The target was Cys-tRNA(Pro)/Cys-tRNA(Cys) deacylase from Corynebacterium.

Target sequence: MKKIPKTNAMRKLDKLKLDYSTSSYDAKDGVDALHVANSLGVPSKKIFKTIVLEGPHKQHFVAVLSADHELALKKVAAHFGVKNVQLFPWRELKALTGYIRGGCSPIGMKRQFPTVIDDVAKNQDTIYVSAGEIGTQIVLAPETLAHAVSADFAEIRRKKSP

Starting antibody Fv, numbered sequentially along each chain: VH: EVQLVESGGGLVQPDGSLRLSCAVSGYSLTNYSKWNWIRQAPGKGLEWVASVDNNGRTNYNPSVKGRITISRDDSKNTFYLQMNSLRAEDTAVYYCARTNYLNGYRVLDVWGQGTLVTVSS VL: DIQLTQSPSSLSASVGDRVTITCRASQSLDLVNYNELNWYQQKPGKAPKLLIYAASNLQSGVPSRFSGSGSGTDFTLTISSLQPEDFATYYCQQISVFSVTFGQGTKVEIK

Folding the sequences together gives this model.
């Protein structure tokens, strides 16, 4: 008998009747995206980080970005029509989202925040995001993620030099 | 500054086809906005028809799916509405409009002047 | 899909009157796909113009006699003291990543 405890992220996907699978990794050596990629035996371009941001007047935003890229804060601010955004302090993450660092899912936060996914995600048939607990990833189509969290796709990554 | 101008309207016979154009100036279609067609039958309310984003992702009102296609040409900074199998109920003024964020919220912030499509009996 | 029902379909009022227009969503806008509820004004022969965004925020340049309120399924546009230039049709609108829906409109006529 196989039973995997459902996280808030998984329960939201189930409620929305959206297709996903899960994949587990050994977290003993770390929870960063490159460790996750190595542990799962998948290219790091398929591993997507969830980055929580704070804008003017205590607005909060969520950016979903491949492990292979660095976030362009000015592009996120421009996307949402706000003056600026900054990284949200990790020590306060659980109070805002219900998730801890290393286990922050874009899905199933305590409340819904405006979310943007880096458009490079559309190059993948499936991507990996945190399931909301350390050691477990949700595997789903980028379009399924966008539906689940009402996200846009936009270029939010820093460009690499040619 | 940003301006949207519809063209291609006119009189068309039932079951005919027509392509509408929305020329955009003062803003690139490749920027992070969505582009919409909204129509209004004479004496009636507004009805959203279709949208296309900066990545070519499209969404349609279910009432028009299968007969109507939205597309874009970034080199001409123009997006289009291809309408096939036209019916009398497609008679309307067709507006193009931009979806943008205002302080983190989605709005239709810029509209064109509209172009009239008449499907004759 | 979300349907928006406005009430009334039309009304007549005098200059200086308080006017209230309601918009009801077929399902809560707080829960599904991060929906925004906006209000637009349309004068005859013109394209619509944004008045209120995200239920209660006044667009720049819109007179303060306009206000919006509501959440969930029930939303209200109020004109506190009707002016001659407010003769128009008003639409509520939901907008999400995937779709846009308008209410059927409310025509405001001056008595």
């Amino acid at each position: 008998m196989k039973k995997i405890p459902k996280t808030n992220a998984m329960r939201k996907l189930d409620k929305l009747k959206l297709d996903y699978s899960t994949s587990s990794y050994d977290a003993k050596d770390g929870v960063d995206a490159l460790h996750v990629a190595n542990s799962l035996g998948v290219p790091s371009k398929k591993i997507f980080k969830t980055i929580v941001l704070e804008g003017p007047h205590k607005q909060h935003f969520v950016a979903v970005l491949s492990a292979d890229h660095e976030l362009a804060l000015k592009k996120v601010a421009a996307h949402f029509g706000v003056k600026n955004v900054q990284l949200f302090p990790w020590r306060e993450l659980k109070a805002l989202t219900g998730y801890i660092r290393g286990g922050c899912s874009p899905i199933g936060m305590k409340r819904q925040f405006p979310t943007v996914i880096d458009d490079v995600a559309k190059n993948q048939d499936t991507i990996y995001v945190s399931a909301g607990e350390i050691g477990t990833q949700i595997v789903l189509a980028p379009e399924t993620l966008a539906h689940a969290v009402s996200a846009d796709f936009a270029e939010i990554r820093r460009k690499k030099s040619p | 500054e940003v301006q949207l101008v519809e063209s291609g309207g006119g009189l068309v016979q039932p079951d005919g086809s027509l392509r509408l154009s929305c020329a955009v100036s003062g803003y690139s279609l490749t920027n992070y906005s969505k582009w919409n067609w909204i129509r209004q039958a004479p004496g009636k309310g507004l009805e959203w028809v279709a949208s296309v984003d900066n990545n070519g992702r499209t969404n349609y009102n279910p009432s028009v799916k299968g007969r109507i296609t939205i597309s874009r040409d970034d080199s001409k900074n123009t997006f289009y509405l291809q309408m096939n199998s036209l019916r009398a109920e497609d008679t309307a003024v067709y507006y193009c409009a931009r979806t943008n964020y205002l302080n983190g919220y989605r709005v239709l912030d810029v509209w064109g002047q509209g172009t009239l499509v008449t499907v004759s009996s | 899909d979300i349907q928006l029902t406005q009430s009334p379909s039309s009304l007549s009022a005098s200059v200086g009157d308080r006017v209230t227009i309601t918009c009801r969503a077929s399902q809560s806008l707080d829960l599904v796909n991060y929906n925004e509820l906006n209000w637009y004004q349309q004068k005859p022969g013109k394209a619509p113009k944004l008045l209120i965004y995200a239920a209660s925020n006044l667009q720049s340049g819109v007179p303060s006699r306009f206000s919006g309120s509501g959440s969930g399924t029930d939303f209200t546009l109020t004109i506190s003291s009707l002016q001659p230039e407010d003769f128009a049709t008003y639409y509520c609108q939901q907008i999400s990543v995937f779709s846009v829906t308008f209410g059927q409109g409310t025509k405001v006529e001056i008595k």

All structures and binding changes reported here were predicted by a computational model, not observed experimentally.

Candidate 1 changed VH Asn103 to Asp, in CDR-H3, where the backbone had hydrogen-bonded to target Gln59. Predicted affinity was much lower, and the starting design remained the reference. The antibody could not be placed reliably. Because the two side chains are similar in shape, the added negative charge was a plausible cause.

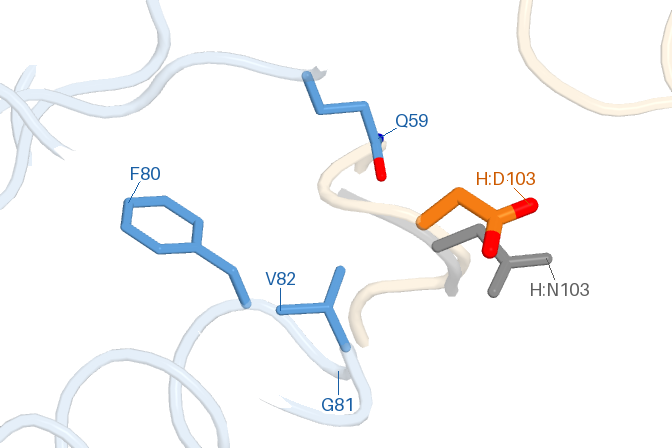
VH Asn103 to Asp is overlaid on the reference pose near target Gln59 and Phe80, with the old side chain gray, the new one orange and target residues blue. The close-ups each come from a single predicted structure, whose polar contacts are dashed; the text follows the consensus of the predictions, so the two can differ.

Candidate 2 substituted VH Tyr101 to Ile. This CDR-H3 tyrosine had rested against target His79 and Phe80 and hydrogen-bonded to Asp152. The substitution was predicted to destabilize the complex and was dropped. No dependable binding mode emerged, perhaps because isoleucine has neither the reach nor a polar group to engage target Asp152.

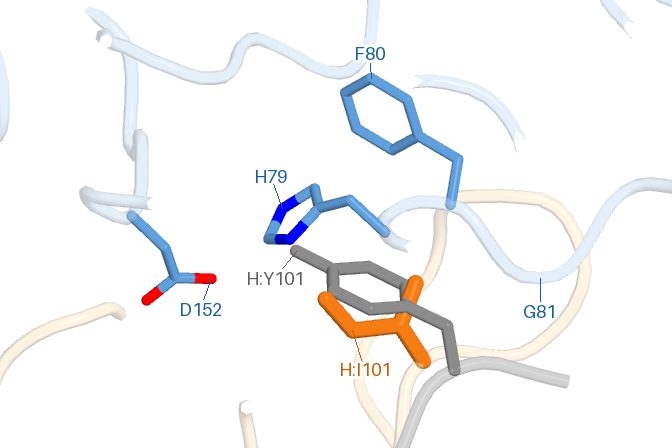
VH Tyr101 to Ile is shown with target His79, Phe80 and Asp152.

In candidate 3, VL Asn33 to Phe replaced a CDR-L1 residue that hydrogen-bonded to target Ser150. It was inferior by the score and was set aside. Its pose was uncertain, but the ring may have been too bulky for the site.

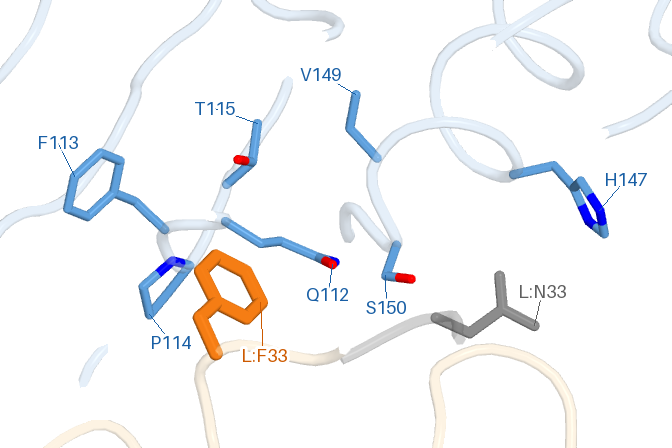
VL Asn33 to Phe is overlaid on the reference pose near target Gln112, Val149 and Ser150.

Candidate 4 carried VH Tyr105 to Phe, at a CDR-H3 position without lasting target contact. Predicted affinity was much higher, making this the reference. The phenylalanine also stayed clear of the target, but VH Lys34 gained a salt bridge to target Asp152, VH Arg106 a hydrogen bond to target Ser150, and VL Tyr34 one to the target Thr115 backbone. Removing the hydroxyl may have acted indirectly, by letting the loop settle differently.

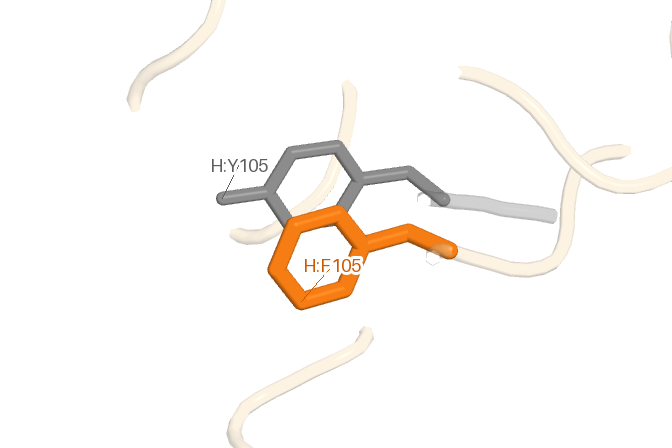
VH Tyr105 to Phe is shown, with no target residue near enough to draw.

Candidate 5 combined VH Gly104 to Tyr with VH Arg106 to Phe. The glycine had shared a backbone hydrogen bond with target Phe80, while the arginine had hydrogen-bonded to target Ser150 and paired with Asp152. The combination was predicted to destabilize the complex greatly and was rejected. No reliable pose remained. Added bulk and lost charge were both possible causes and could not be separated.

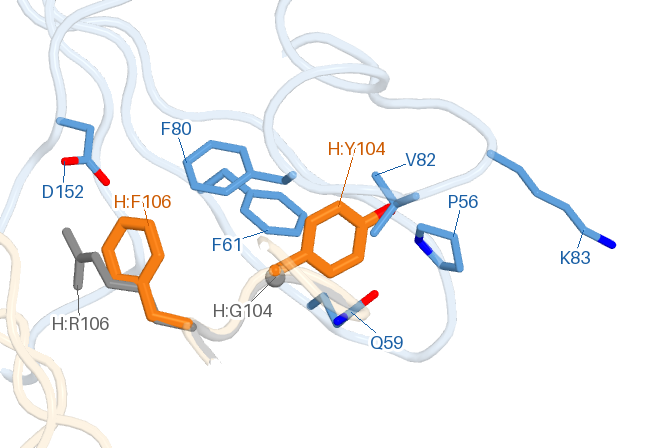
VH Gly104 to Tyr and VH Arg106 to Phe are overlaid on the reference pose near target Phe61, Phe80 and Asp152.

Candidate 6 introduced VH Asn55 to Lys in CDR-H2, where the asparagine only grazed target Lys122. Superior by the score, it became the reference. The lysine lightly contacted target Asp119, VH Tyr101 gained a hydrogen bond to target His79, and VL Leu31 came against target Leu16. Attraction to the aspartate may have helped, although so faint a contact did not fully explain the gain.

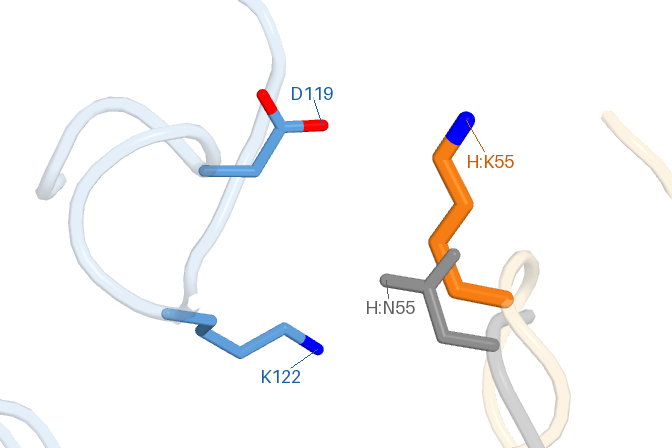
VH Asn55 to Lys is shown with target Asp119 and Lys122.

Candidate 7 paired VH Tyr101 to Arg with VL Val97 to Pro. The tyrosine had contacted target His79, Phe80 and Asp152, and the CDR-L3 valine had lain against target Ser150 and Ala151. The pair was predicted to stabilize the complex, and both were carried forward. Each new residue kept these partners, the arginine now forming a salt bridge with target Asp152. VH Lys55 also paired with target Glu155, although the VH Asn103 backbone bond was lost. Charge pairing or a stiffer CDR-L3 could have accounted for the gain.

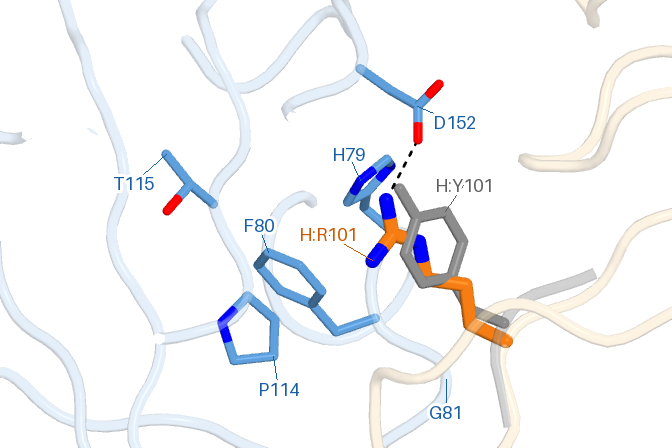
VH Tyr101 to Arg is shown with target His79, Phe80 and Asp152.

In candidate 8, VL Asn33 to Gly removed a side chain that by then only brushed target Gln112 and Ser150. Predicted affinity was higher, and this became the reference. The glycine kept the same faint contacts, while VL Tyr34 stopped packing against target Ser150. The contacts did not explain the gain, though glycine may have allowed a more favorable loop conformation.

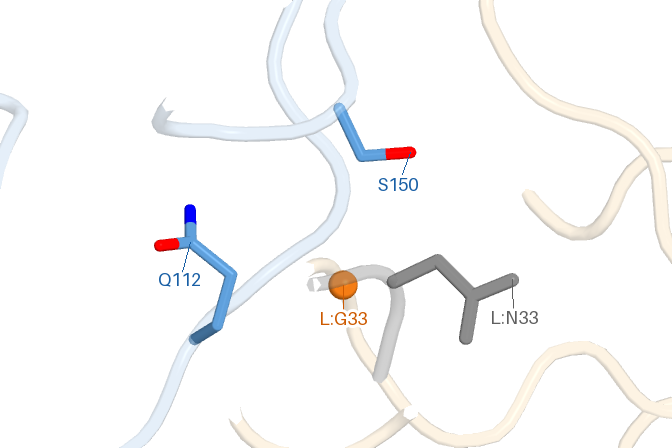
VL Asn33 to Gly is shown with target Gln112 and Ser150.

Candidate 9 changed VH Gly104 to Ile, at the backbone hydrogen bond with target Phe80. It was far inferior by the score and was discarded. Isoleucine touched target Phe61, but the backbone bond disappeared, as did the VH Arg101 contacts with target His79 and the VH Lys55 salt bridge to target Asp119. The branched side chain probably displaced the loop.

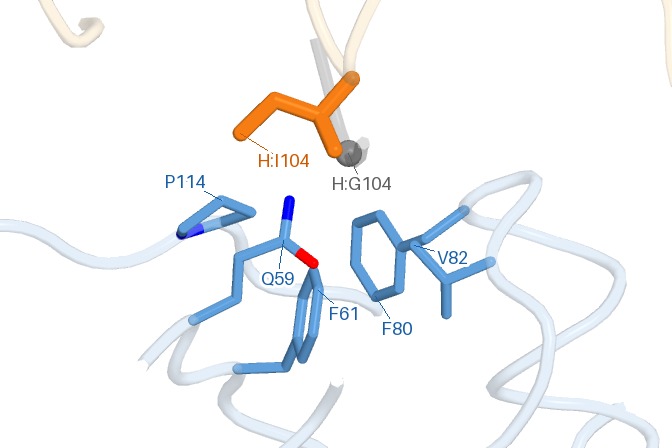
VH Gly104 to Ile is shown with target Phe61, Phe80 and Pro114.

Candidate 10 joined VH Tyr32 to Gly with VL Glu36 to His. The CDR-H1 tyrosine had covered target Ala78, His79 and Ala154 and hydrogen-bonded to the Glu155 backbone; the CDR-L1 glutamate had just reached target Ser150. Predicted affinity was much lower, and neither was kept. Both new residues lacked steady target contact, and VH Lys55 lost its salt bridges. Removal of the ring was the likelier cause, but it was not tested alone.

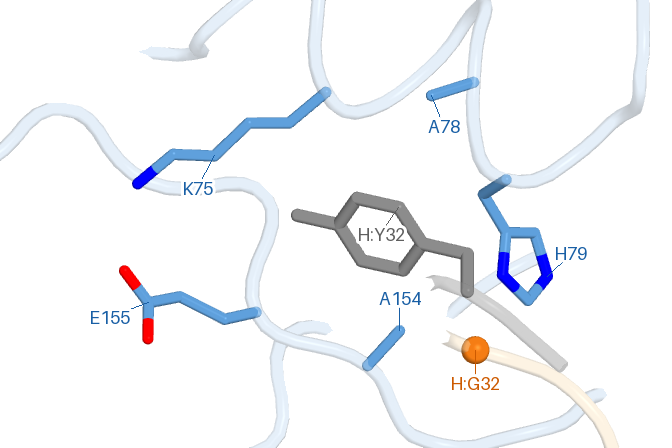
VH Tyr32 to Gly is shown with target Ala78, His79, Ala154 and Glu155.

Candidate 11 substituted VL Gly33 to His, at the marginal contact with target Gln112 and Ser150. A large destabilization of the complex was predicted, so glycine stayed. Histidine pressed against target Ser150, while VL Leu31 lost its packing with target Lys12, and VH Lys55 and Arg57 lost contacts with target Asp119. As with phenylalanine, the site appeared to accommodate a ring poorly.

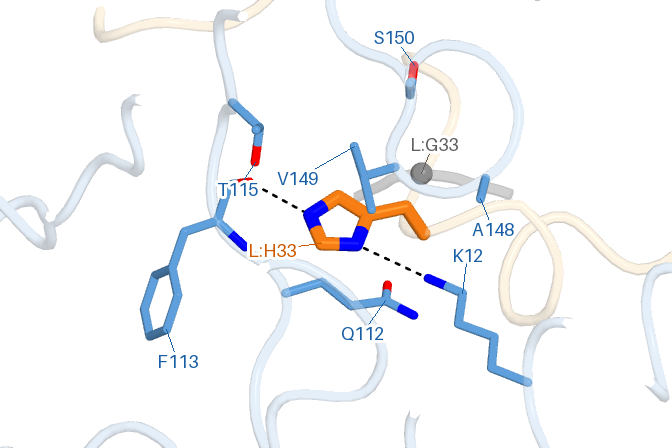
VL Gly33 to His is shown with target Lys12, Gln112 and Ser150.

In candidate 12, VH Arg106 to Asp reversed the charge of a residue that engaged target Asp152 and both the side chain and backbone of Ser150. It proved far inferior by the score and was rejected. No trustworthy pose was found. Aspartate probably could not replace those bonds and would have repelled target Asp152.

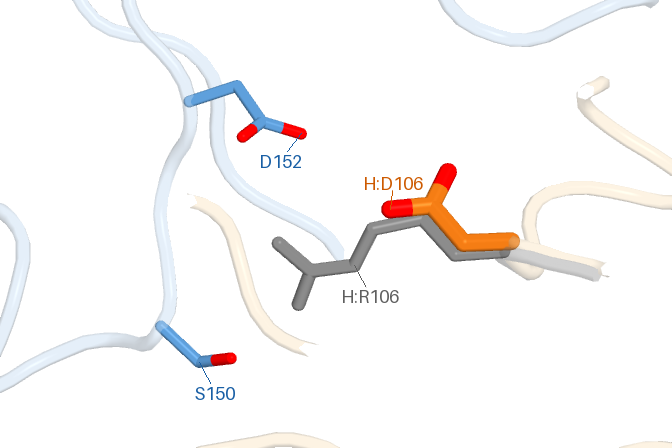
VH Arg106 to Asp is overlaid on the reference pose beside target Ser150 and Asp152.

Candidate 13 combined VH Tyr32 to Glu with VL Phe98 to Ser. The tyrosine had spanned target Ala78, His79, Ala154 and Glu155, and the CDR-L3 phenylalanine had rested on target Glu143, Ala146 and His147. Predicted affinity was lower, and the reference stood. Glutamate retained only target His79, with a hydrogen bond, and serine made no lasting contact. Losing either aromatic surface could have been responsible.

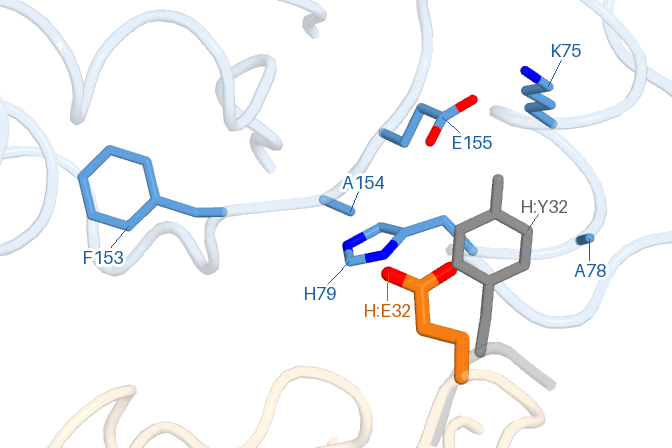
VH Tyr32 to Glu is shown with target Ala78, His79, Ala154 and Glu155.

Candidate 14 carried VH Gly104 to Leu, again at the backbone contact with target Phe80. This was predicted to destabilize the complex and was not retained. Leucine packed against target Gln59, Phe61 and Pro114, but the backbone bond was lost, along with the hydrogen bond from VH Asn103 to target Gln59. As with isoleucine, added packing apparently did not compensate for losing the close backbone approach.

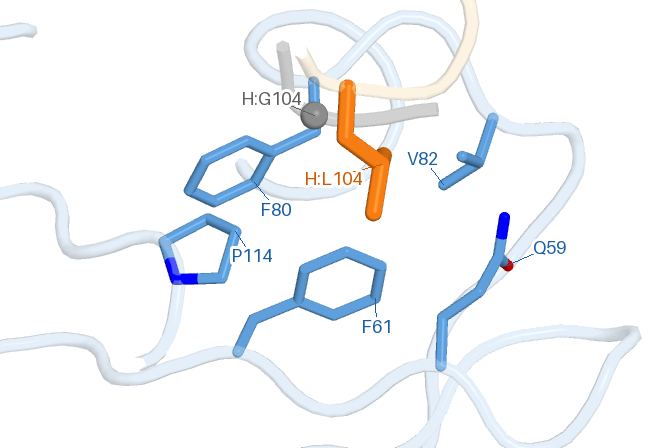
VH Gly104 to Leu is shown with target Gln59, Phe61, Phe80 and Pro114.

Candidate 15 paired VH Asp53 to Trp with VL Tyr34 to Pro. The CDR-H2 aspartate had skimmed target Phe153, while the CDR-L1 tyrosine had lain along target Gln112, Phe113 and Pro114 and hydrogen-bonded to the Ser150 backbone. The pair was inferior by the score and was dropped. Tryptophan contacted target Asp152, proline kept only target Pro114, and VH Tyr32 and Lys55 lost their bonds to target Glu155. Either crowding by tryptophan or reduced VL packing may have been the cause.

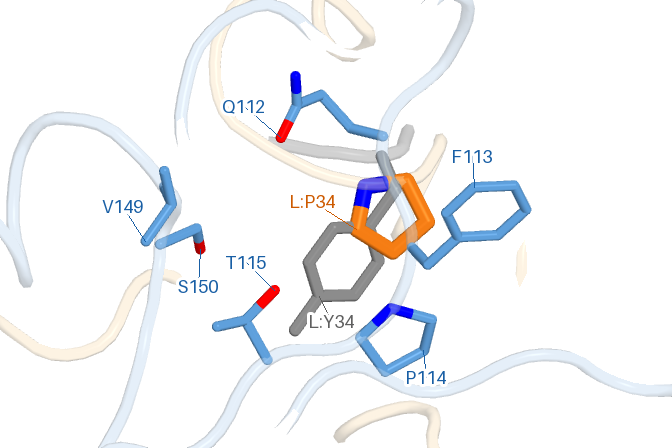
VL Tyr34 to Pro is shown with target Gln112, Phe113, Pro114 and Ser150.

Candidate 16 reverted VH Arg101 to Tyr, where the arginine contacted target His79 and Phe80 and formed a salt bridge with Asp152. Predicted affinity was essentially unchanged, and the reference was kept. Tyrosine engaged the same partners, with a hydrogen bond replacing the salt bridge. Either long, polar-tipped side chain seemed adequate, suggesting that VL Pro97 had contributed more to the gain in candidate 7.

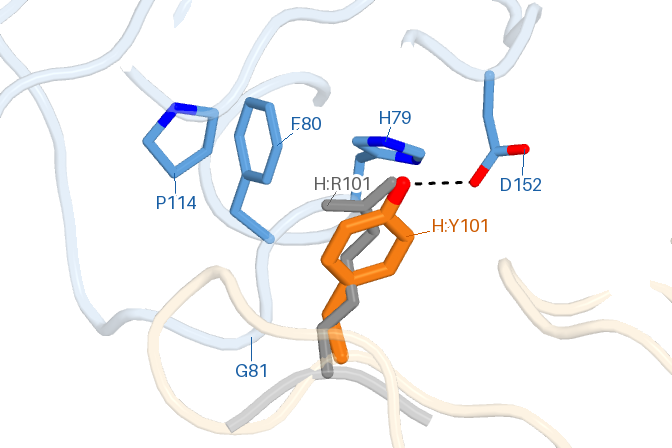
VH Arg101 to Tyr is shown with target His79, Phe80 and Asp152.

Candidate 17 combined VL Val32 to Tyr with VL Gly33 to Ser. Both CDR-L1 residues had been marginal contacts, the valine with target Leu16 and Ser150 and the glycine with target Gln112 and Ser150. Predicted affinity was much lower, and both were discarded. Tyrosine packed against target Leu16 and serine made only light contacts, while VH Arg106 lost a hydrogen bond to target Ser150 and VL Leu31 its packing with target Lys12. The added bulk may have shifted CDR-L1, though neither substitution was isolated.

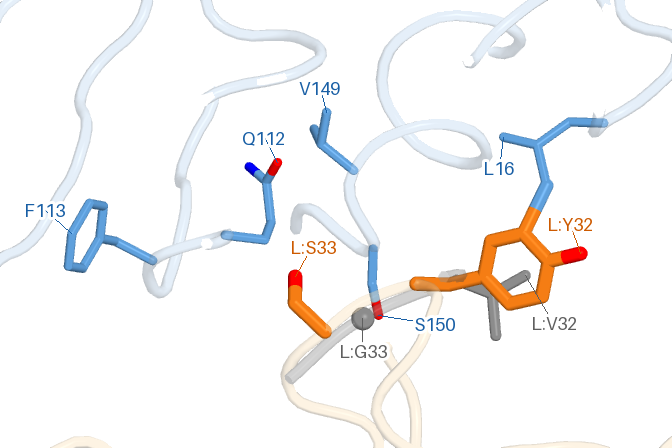
VL Val32 to Tyr and VL Gly33 to Ser are shown with target Leu16, Gln112 and Ser150.

Candidate 8 was the best design overall, with a confidently modelled interface and much higher predicted affinity than the start. It carried VH Asn55 to Lys, VH Tyr101 to Arg, VH Tyr105 to Phe, VL Asn33 to Gly and VL Val97 to Pro.

Final sequence: VH: EVQLVESGGGLVQPDGSLRLSCAVSGYSLTNYSKWNWIRQAPGKGLEWVASVDNKGRTNYNPSVKGRITISRDDSKNTFYLQMNSLRAEDTAVYYCARTNRLNGFRVLDVWGQGTLVTVSS VL: DIQLTQSPSSLSASVGDRVTITCRASQSLDLVGYNELNWYQQKPGKAPKLLIYAASNLQSGVPSRFSGSGSGTDFTLTISSLQPEDFATYYCQQISPFSVTFGQGTKVEIK

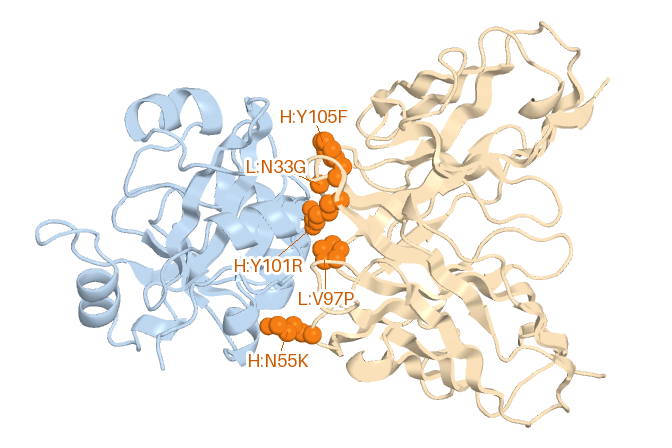
The final complex is shown with the target pale blue, the binder pale orange and the side chains that differ from the start as orange spheres.

The predictions favored positive charge toward the target's acidic residues: VH Lys34 and Arg106 at target Asp152, and VH Lys55 and Arg57 around target Asp119 and Glu155. VH position 101 suited arginine or tyrosine, each able to span target His79, Phe80 and Asp152. Aromatic packing came from VH Tyr32, VL Tyr34 and VL Phe98, near target His79, Pro114 and His147 respectively, although these were replaced only in paired substitutions. Glycine was preferred at VH 104, where the backbone met target Phe80, and at VL 33, beside target Ser150. VH Phe105 and probably VL Pro97 helped without adding contacts of their own. The predictions disfavored aspartate at VH 103 or 106, isoleucine at VH 101, and bulky side chains at either glycine, even when they added packing.